# Mutations in a minibinder against ribosomal protein bS6

The target is small ribosomal subunit protein bS6 from Candidatus Paceibacterota.

Target sequence: MSLKILPKKEIRAYELTLLLPANLTSDELETARGELRELLKKHQATITEEADWGRKYLAYTIKHTGTRHNEANYLHWIVSTAPKQIAKLEFELHNAPRVIRHLLVVAEPKKNPAPTPTEEKQAV

Starting binder sequence: DDADRAEFARRLAALPKDPRREARILLLGMSAMLEDPEDIEEARDFQRRSVKRLASLLGMTGLSPERIIRAIAAFLGRPPRNFFENQ

Computed backbone of the complex, before any changes:
Amino acid sequence: MSLKILPKKEIRAYELTLLLPANLTSDELETARGELRELLKKHQATITEEADWGRKYLAYTIKHTGTRHNEANYLHWIVSTAPKQIAKLEFELHNAPRVIRHLLVVAEPKKNPAPTPTEEKQAV
Amino acid sequence: DDADRAEFARRLAALPKDPRREARILLLGMSAMLEDPEDIEEARDFQRRSVKRLASLLGMTGLSPERIIRAIAAFLGRPPRNFFENQ
């Protein structure tokens, strides 16, 4: 069958990188992670991978709420949700008081190269 | 354009863990720079270094810096801004 019927409900994977204040204690960081997990759950976003890159210098200074940040705690999560949720999620992340900045982008499939298919055969 | 954005995203996703982390850190900095550059000279220096480094990491050194700048801005969902041209 050359024509494929798309799923009625589309779920996509996104990469979410989060910057949290560098001066959070371990307990405060865990609390912030819990709050962020609840925010994602509210938008039917499933976290499929969680990584904590630790505290690192920023590549460029970021001003947030009148404070300059040269360093942050980096979280990198893979989340799956419907594309229609992204605008609301972006808005809530922008307004989350502990989030200095976030980067939310479509995650690309990172698996092995397929043998030259034009469109991945829609995983049929 | 959309093809350059898609190729950039594909190459970014294919990077090994450490180079991919470096690229994402640079992209976060570029996102901040595009939204609120502190100082034009500093923004220009950062953009020059970051575009060169990202092109190197992704094996895209054959593209002009201008095309890479446009691809990055499209990937970030921001209008492109080339700080080199303001000299």

All structures, and all gains, losses and ties in binding, are computed rather than measured.

## Helix 2 and the helix behind it

The first candidate changes binder isoleucine 25 to serine and serine 31 to arginine, both in helix 2. Ile25 rests against target Trp53 and Tyr74, and Ser31 hydrogen-bonds to target Arg101. The predicted interaction loses strength against the starting design, which remains the parent. Ser25 keeps only Tyr74, while Arg31 bonds to the backbone of target His102. A positive charge near Arg101 may be unfavorable, but this pair does not separate the two effects.

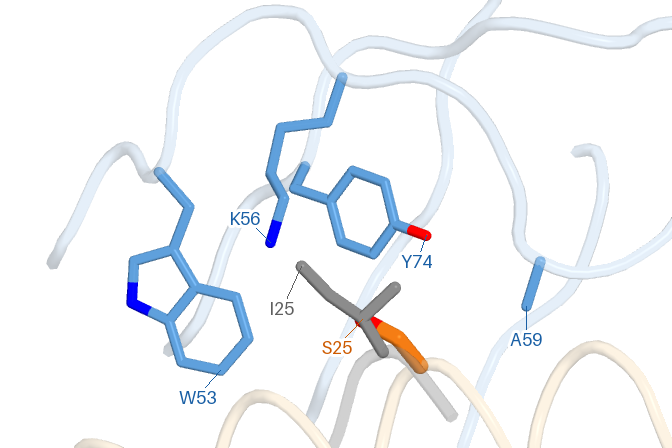
Isoleucine 25 to serine, with the old side chain gray, the new one orange, and target Trp53, Lys56, Ala59 and Tyr74 blue. Throughout, dashed lines are the polar contacts of just the one model drawn; the description keeps to bonds found in a majority of the models.

Lysine 52 to proline alters a helix 3 residue with no lasting target contact. In predicted binding, the advantage goes to the candidate, which becomes the parent. Pro52 also stays off the target, but binder Arg20 gains a salt bridge to target Glu15, and binder Leu28 reaches target His102. Binder Glu38 loses its backbone hydrogen bond to target Tyr60. The benefit is presumably indirect, perhaps through altered helix packing.

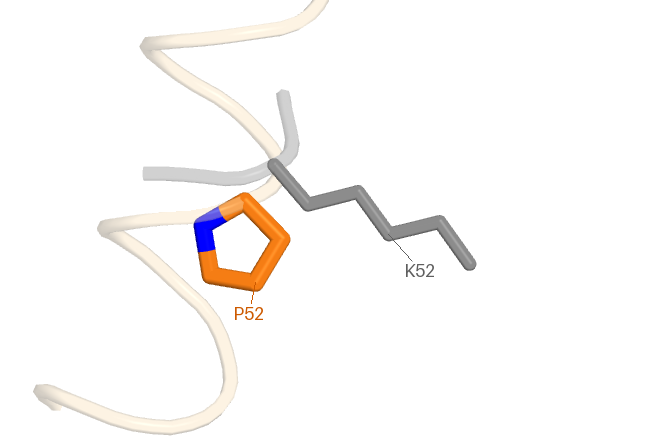
Lysine 52 to proline, with no target residue near enough to draw.

Isoleucine 25 to leucine and leucine 26 to alanine alter helix 2, where Ile25 meets target Tyr74 and Leu26 grazes target Ala59. The mutations compromise predicted affinity. Leu25 still meets Tyr74, and both it and binder Arg21 add backbone hydrogen bonds there, while Ala26 makes no stable contact. These contacts do not readily explain the loss.

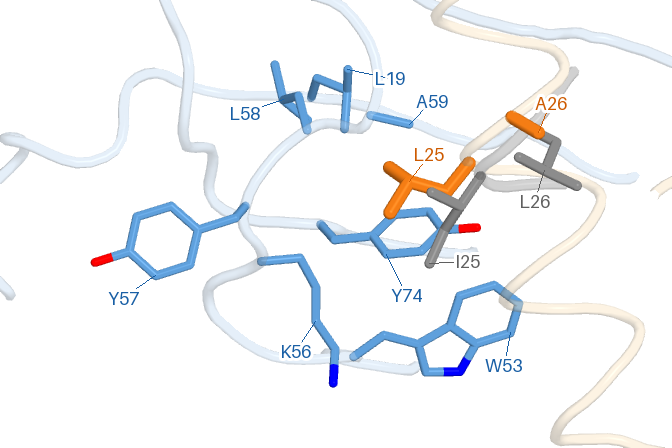
Isoleucine 25 to leucine and leucine 26 to alanine, near target Trp53, Ala59 and Tyr74.

## The flanking loop and helices

The next candidate combines glutamate 38 to arginine, phenylalanine 75 to tyrosine and leucine 76 to alanine. Loop residue Glu38 touches target Lys63 and pairs with target Arg68. In helix 4, Phe75 covers target Val105 and Leu76 brushes target Leu103. The modelled interaction is far weaker than the parent's. Tyr75 retains Val105, Ala76 loses contact, and binder Pro37 gains a backbone hydrogen bond to target Tyr60. Arg38 lies near Arg68, so repulsion is a likely contributor.

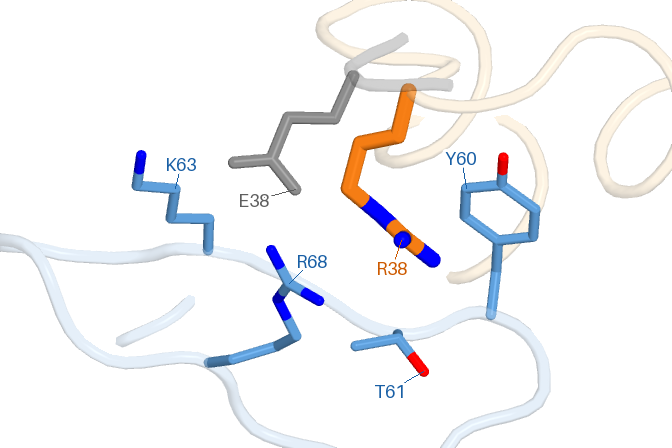
Glutamate 38 to arginine, beside target Tyr60, Thr61, Lys63 and Arg68.

Leucine 26 to valine comes with phenylalanine 46 to tryptophan. Leu26 skims target Ala59, and Phe46 in helix 3 lies against target Ala59 and Tyr60. Predicted binding favors the parent by a wide margin. Both new residues keep these contacts, and Trp46 adds a hydrogen bond to the Ala59 backbone. However, binder Arg24 parts from target His76, and binder Glu42 from Tyr60. The larger ring or the branched valine may disturb the surrounding fit.

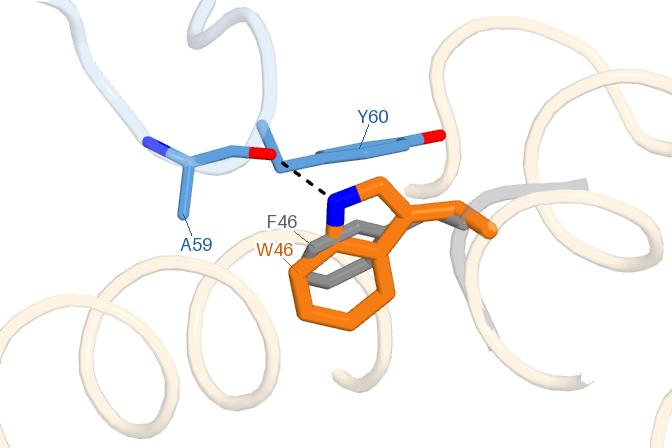
Phenylalanine 46 to tryptophan, beside target Ala59 and Tyr60.

## The patch around target Glu15 and Trp53

Arginine 24 to glutamate reverses the charge of a helix 2 residue that forms a salt bridge with target Glu15 and leans on target Trp53 and His76. The mutation lowers predicted affinity. Glu24 hydrogen-bonds to target Thr17 and His76 and touches target Leu103, while binder Glu38 leaves target Lys63. Glu24 also sits near Glu15, and that repulsion probably outweighs the new bonds.

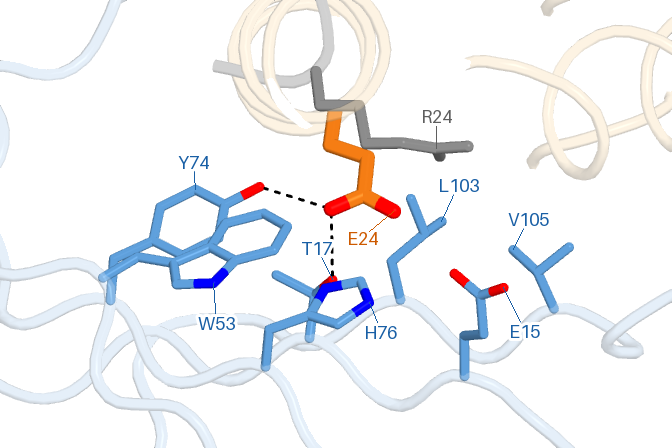
Arginine 24 to glutamate, among target Glu15, Thr17, Trp53, His76 and Leu103.

Alanine 6 to glutamate, at a helix 1 position without stable target contact, accompanies arginine 24 to isoleucine, which replaces the same partner of target Glu15, Trp53 and His76. The computed interaction gains strength, and both mutations pass into the parent. Glu6 remains unengaged, while Ile24 settles against target Thr17 and Trp53. A compact nonpolar side chain may suit this strand surface, although its effect is not isolated from that of Glu6.

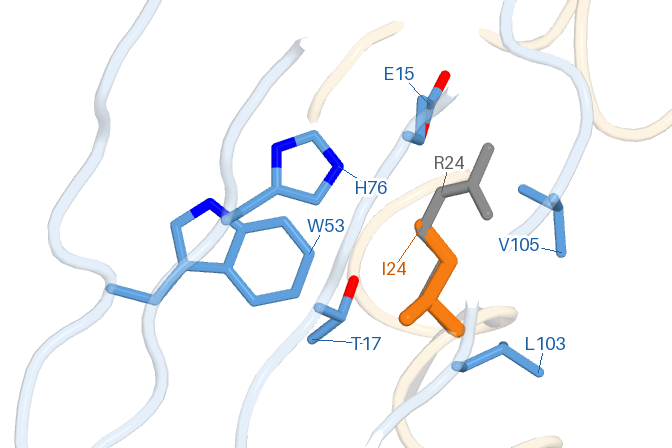
Arginine 24 to isoleucine, among target Glu15, Thr17, Trp53 and His76.

Arginine 21 to tryptophan replaces a helix 2 side chain lying along target Trp53. The parent holds a large advantage in predicted binding. Trp21 still meets Trp53, but the binder moves on the target, suggesting that the rigid ring fits poorly in the original arrangement.

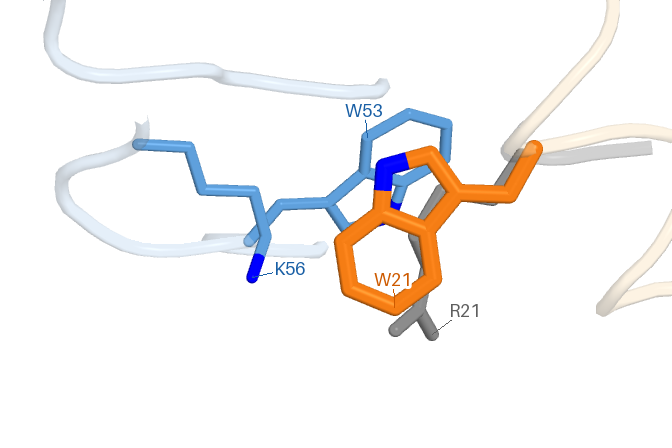
Arginine 21 to tryptophan, beside target Trp53 and Lys56.

Another candidate changes arginine 21 to glutamate, methionine 33 to phenylalanine and alanine 43 to arginine. Arg21 contacts target Trp53, while Met33 in helix 2 and, faintly, Ala43 in helix 3 contact target Tyr60. The mutations severely compromise expected affinity. Each new residue keeps its partner, but binder Ser31 and Ala32 lose hold of target Arg101. Crowding at Tyr60 could contribute, though no single mutation can be blamed.

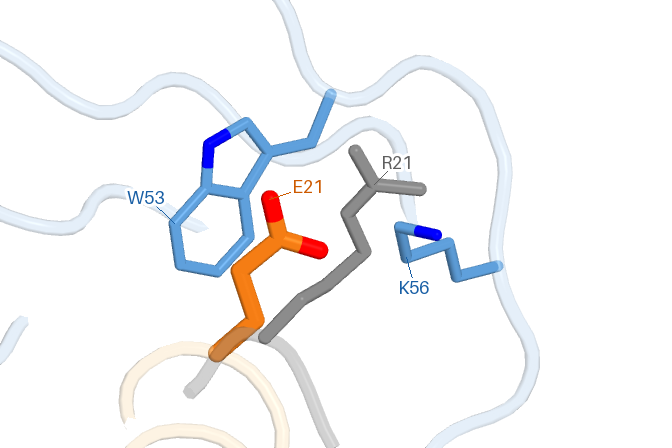
Arginine 21 to glutamate, beside target Trp53 and Lys56.

## Along helix 2 and into the acidic loop

Isoleucine 25 to serine is next paired with glutamate 35 to aspartate. Ile25 touches target Tyr74, and Glu35, at the end of helix 2, forms a salt bridge with target Arg101. The predicted interaction keeps about the same strength, and the parent stays. Ser25 only grazes target Ala59 and Tyr74, while Asp35 preserves the bridge, so the shorter acid appears sufficient.

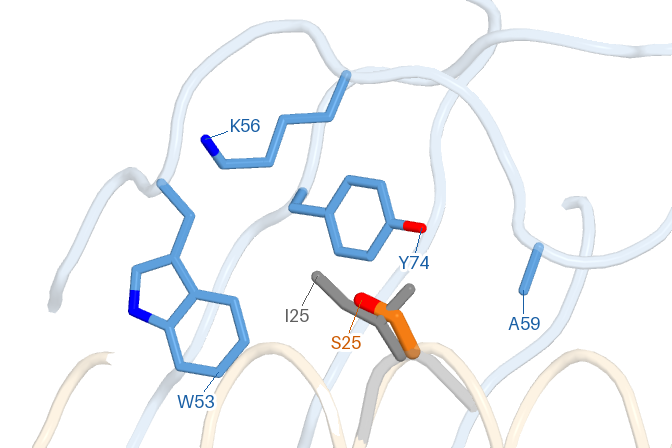
Isoleucine 25 to serine, near target Trp53, Lys56, Ala59 and Tyr74.

Isoleucine 25 to serine alone replaces the same neighbor of target Tyr74. In modelled binding it ties with the parent, which is retained. Ser25 lightly touches target Lys56, Ala59 and Tyr74, and binder Glu6 and Arg10 gain hydrogen bonds to the backbone of target Lys110. This tolerance points to Arg31 as the first candidate's liability, although the parent then was different.

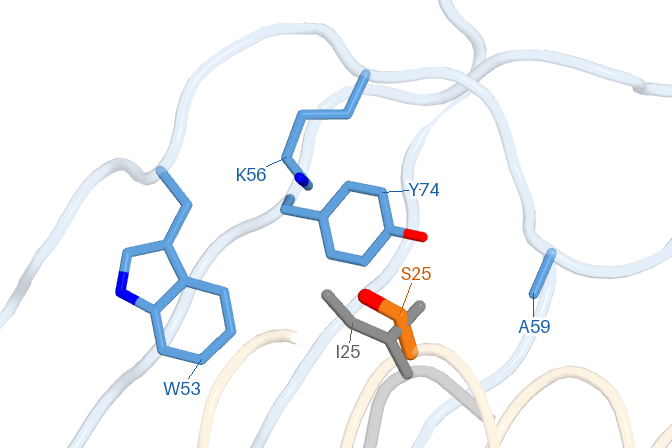
Isoleucine 25 to serine, with target Trp53, Lys56, Ala59 and Tyr74 around it.

Glutamate 38 to aspartate shortens the loop's partner for target Arg68, and isoleucine 40 to glutamate changes a helix 3 residue with no regular target contact. The mutations leave predicted affinity about level and are not carried forward. Asp38 forms salt bridges with target Lys63 and Arg68 and a backbone hydrogen bond to target Tyr60, while Glu40 stays unengaged. The added contacts bring no evident net benefit.

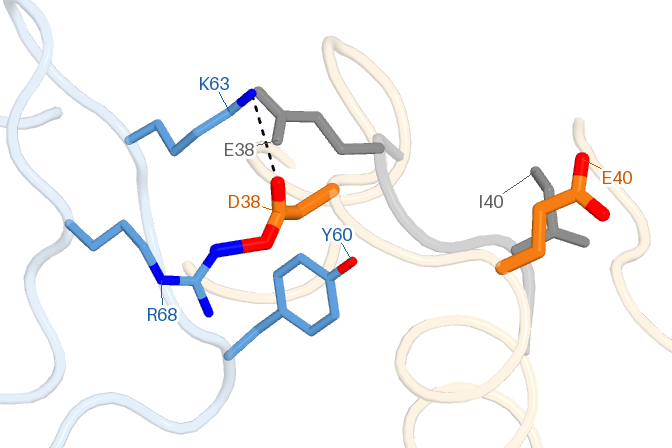
Glutamate 38 to aspartate and isoleucine 40 to glutamate, with target Tyr60, Lys63 and Arg68.

Leucine 28 to tyrosine, alanine 32 to serine and methionine 33 to phenylalanine all fall in helix 2. Leu28 nestles among target Thr17, Leu19, Arg101, His102 and Leu103. Ala32 meets target Ile62 and Arg101, and Met33 meets target Tyr60. The computed interaction weakens greatly against the parent. The binder cannot be placed reliably, so its new contacts are unknown. Larger or more polar side chains may not fit this closely packed surface.

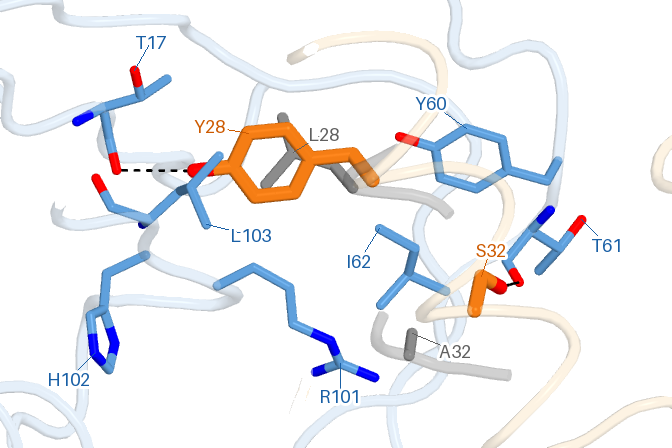
Leucine 28 to tyrosine and alanine 32 to serine, with target Thr17, Ile62, Arg101, His102 and Leu103.

Isoleucine 24 to serine joins glutamate 35 to leucine and aspartate 39 to leucine. Ile24 contacts target Thr17 and Trp53, Glu35 pairs with target Arg101, and loop residue Asp39 brushes target Tyr60. Predicted binding strongly favors the parent. The binder shifts, with Ser24 keeping only Trp53 and Leu39 reaching target Thr61 and Ile62. Binder Ile25 meets target Lys56, and binder Gly29 makes a backbone hydrogen bond to Tyr60. Neither Leu35 nor binder Ser31 holds Arg101, which plausibly accounts for part of the loss.

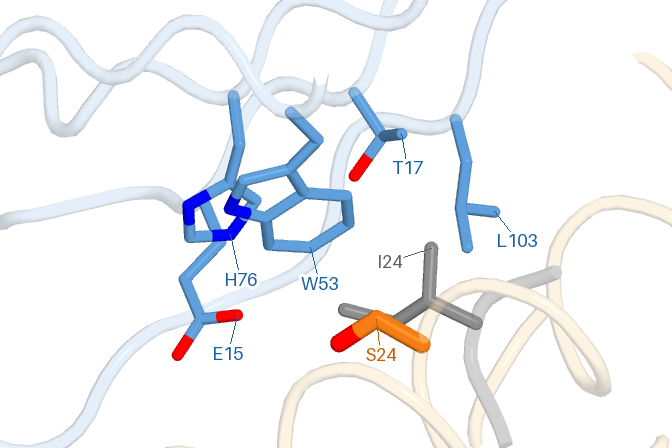
Isoleucine 24 to serine, among target Glu15, Thr17, Trp53, His76 and Leu103.

Isoleucine 24 to glutamine puts a neutral polar group where Ile24 meets target Thr17 and Trp53. The mutation spares predicted affinity, and the parent is unchanged. Gln24 hydrogen-bonds to target Glu15 and Thr17 and touches target Leu103, apparently compensating for the lost nonpolar contact.

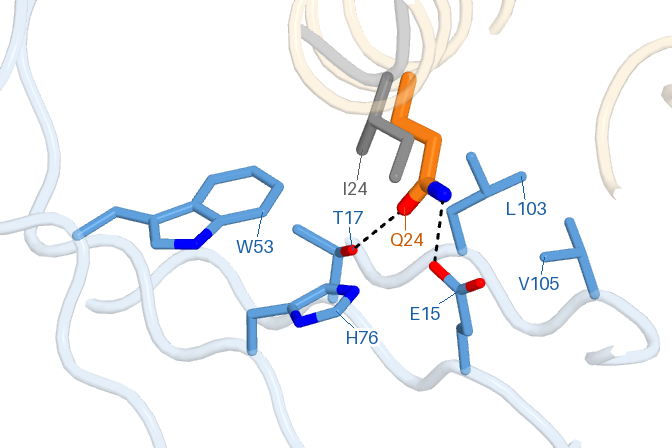
Isoleucine 24 to glutamine, among target Glu15, Thr17, Trp53 and Leu103.

Leucine 12 to histidine comes with glutamate 35 to aspartate and glutamate 38 to aspartate. Leu12 in helix 1 has no persistent target contact, while the acids pair with target Arg101 and Arg68, respectively. The modelled interaction gains strength, making this candidate the parent. Both salt bridges survive, His12 hydrogen-bonds to target Glu15, and binder Ile24 now touches Glu15 too. Each aspartate has appeared in a neutral candidate, so His12 is a plausible contributor, but it is not tested alone.

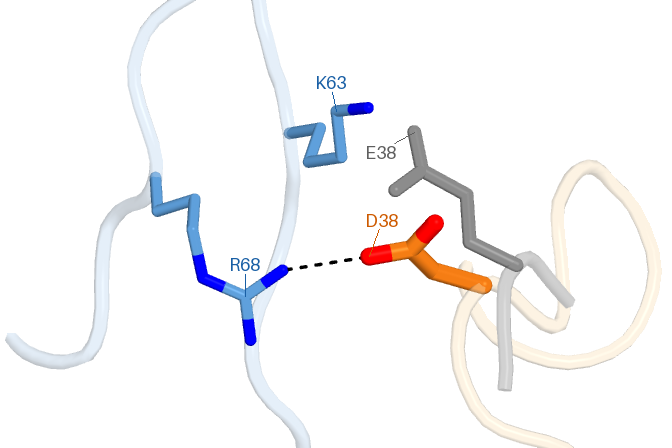
Glutamate 38 to aspartate, beside target Lys63 and Arg68.

Alanine 32 to tryptophan and methionine 33 to tryptophan enlarge adjacent helix 2 residues. Ala32 sits against target Ile62 and Arg101, and Met33 against target Tyr60. The mutations reduce expected affinity. Trp32 merely skims Tyr60 and Arg101, and Trp33 finds no stable partner. The binder shifts, gaining a backbone hydrogen bond from its Gly29 to Tyr60 and moving its Arg78 away from Arg101. Binder Ile25 loses target Tyr74, and binder Ser31 loses Arg101. The rings are probably too bulky here.

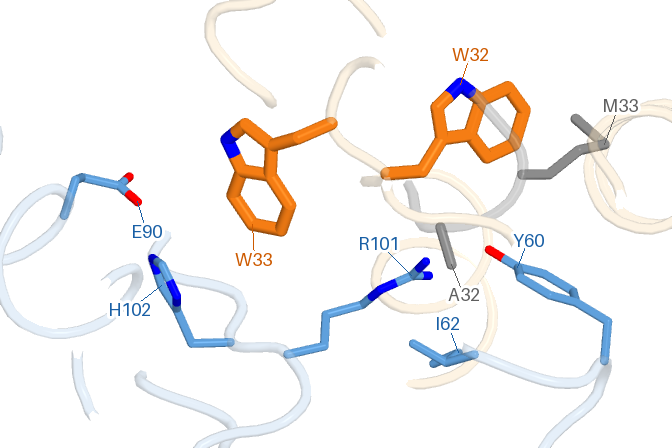
Alanine 32 to tryptophan and methionine 33 to tryptophan, near target Tyr60, Ile62 and Arg101.

## The whole interface

The best design carries alanine 6 to glutamate, leucine 12 to histidine, arginine 24 to isoleucine, glutamate 35 to aspartate, glutamate 38 to aspartate and lysine 52 to proline. It is predicted to bind far better than the start, and its interface is modelled with confidence.

Final binder sequence: DDADREEFARRHAALPKDPRREAIILLLGMSAMLDDPDDIEEARDFQRRSVPRLASLLGMTGLSPERIIRAIAAFLGRPPRNFFENQ

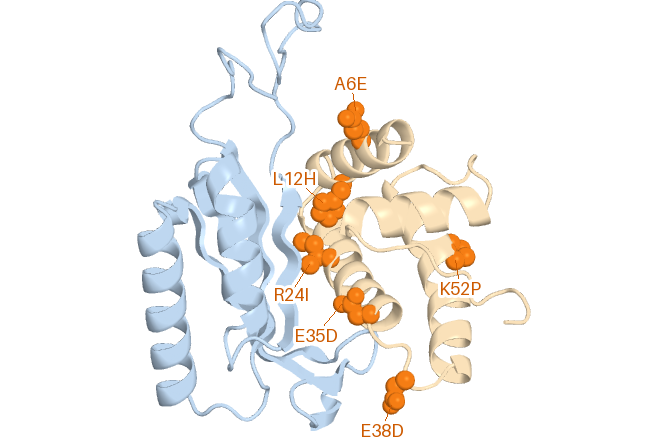
The final complex, with the target pale blue, the binder pale orange and the side chains that differ from the start as orange spheres.

The predictions favor a binder that lays helix 2 across the target's strands with modestly sized side chains. Binder Leu28 sits centrally among target Thr17, Leu19 and Leu103, and a small Ala32 fits against target Ile62 and Arg101. Binder Met33 and Phe46 cover target Tyr60, binder Arg21 lies along target Trp53, and binder Phe75 meets target Val105. Binder position 24 accepts isoleucine or glutamine, and position 25 isoleucine or serine.

Around this core, the favored designs hold target Arg101 with binder Ser31 and an acid at position 35, and target Arg68 with an acid at position 38. The best also engages target Glu15 through binder His12 and Arg20, and keeps Pro52 away from the interface.

The predictions argue against an acid facing target Glu15, tryptophan at binder position 21, and combinations that put a base beside target Arg68 or larger rings at binder positions 28, 32, 33 or 46. They favor preserving the fit of helix 2 and its hold on target Arg101 over simply adding hydrogen bonds.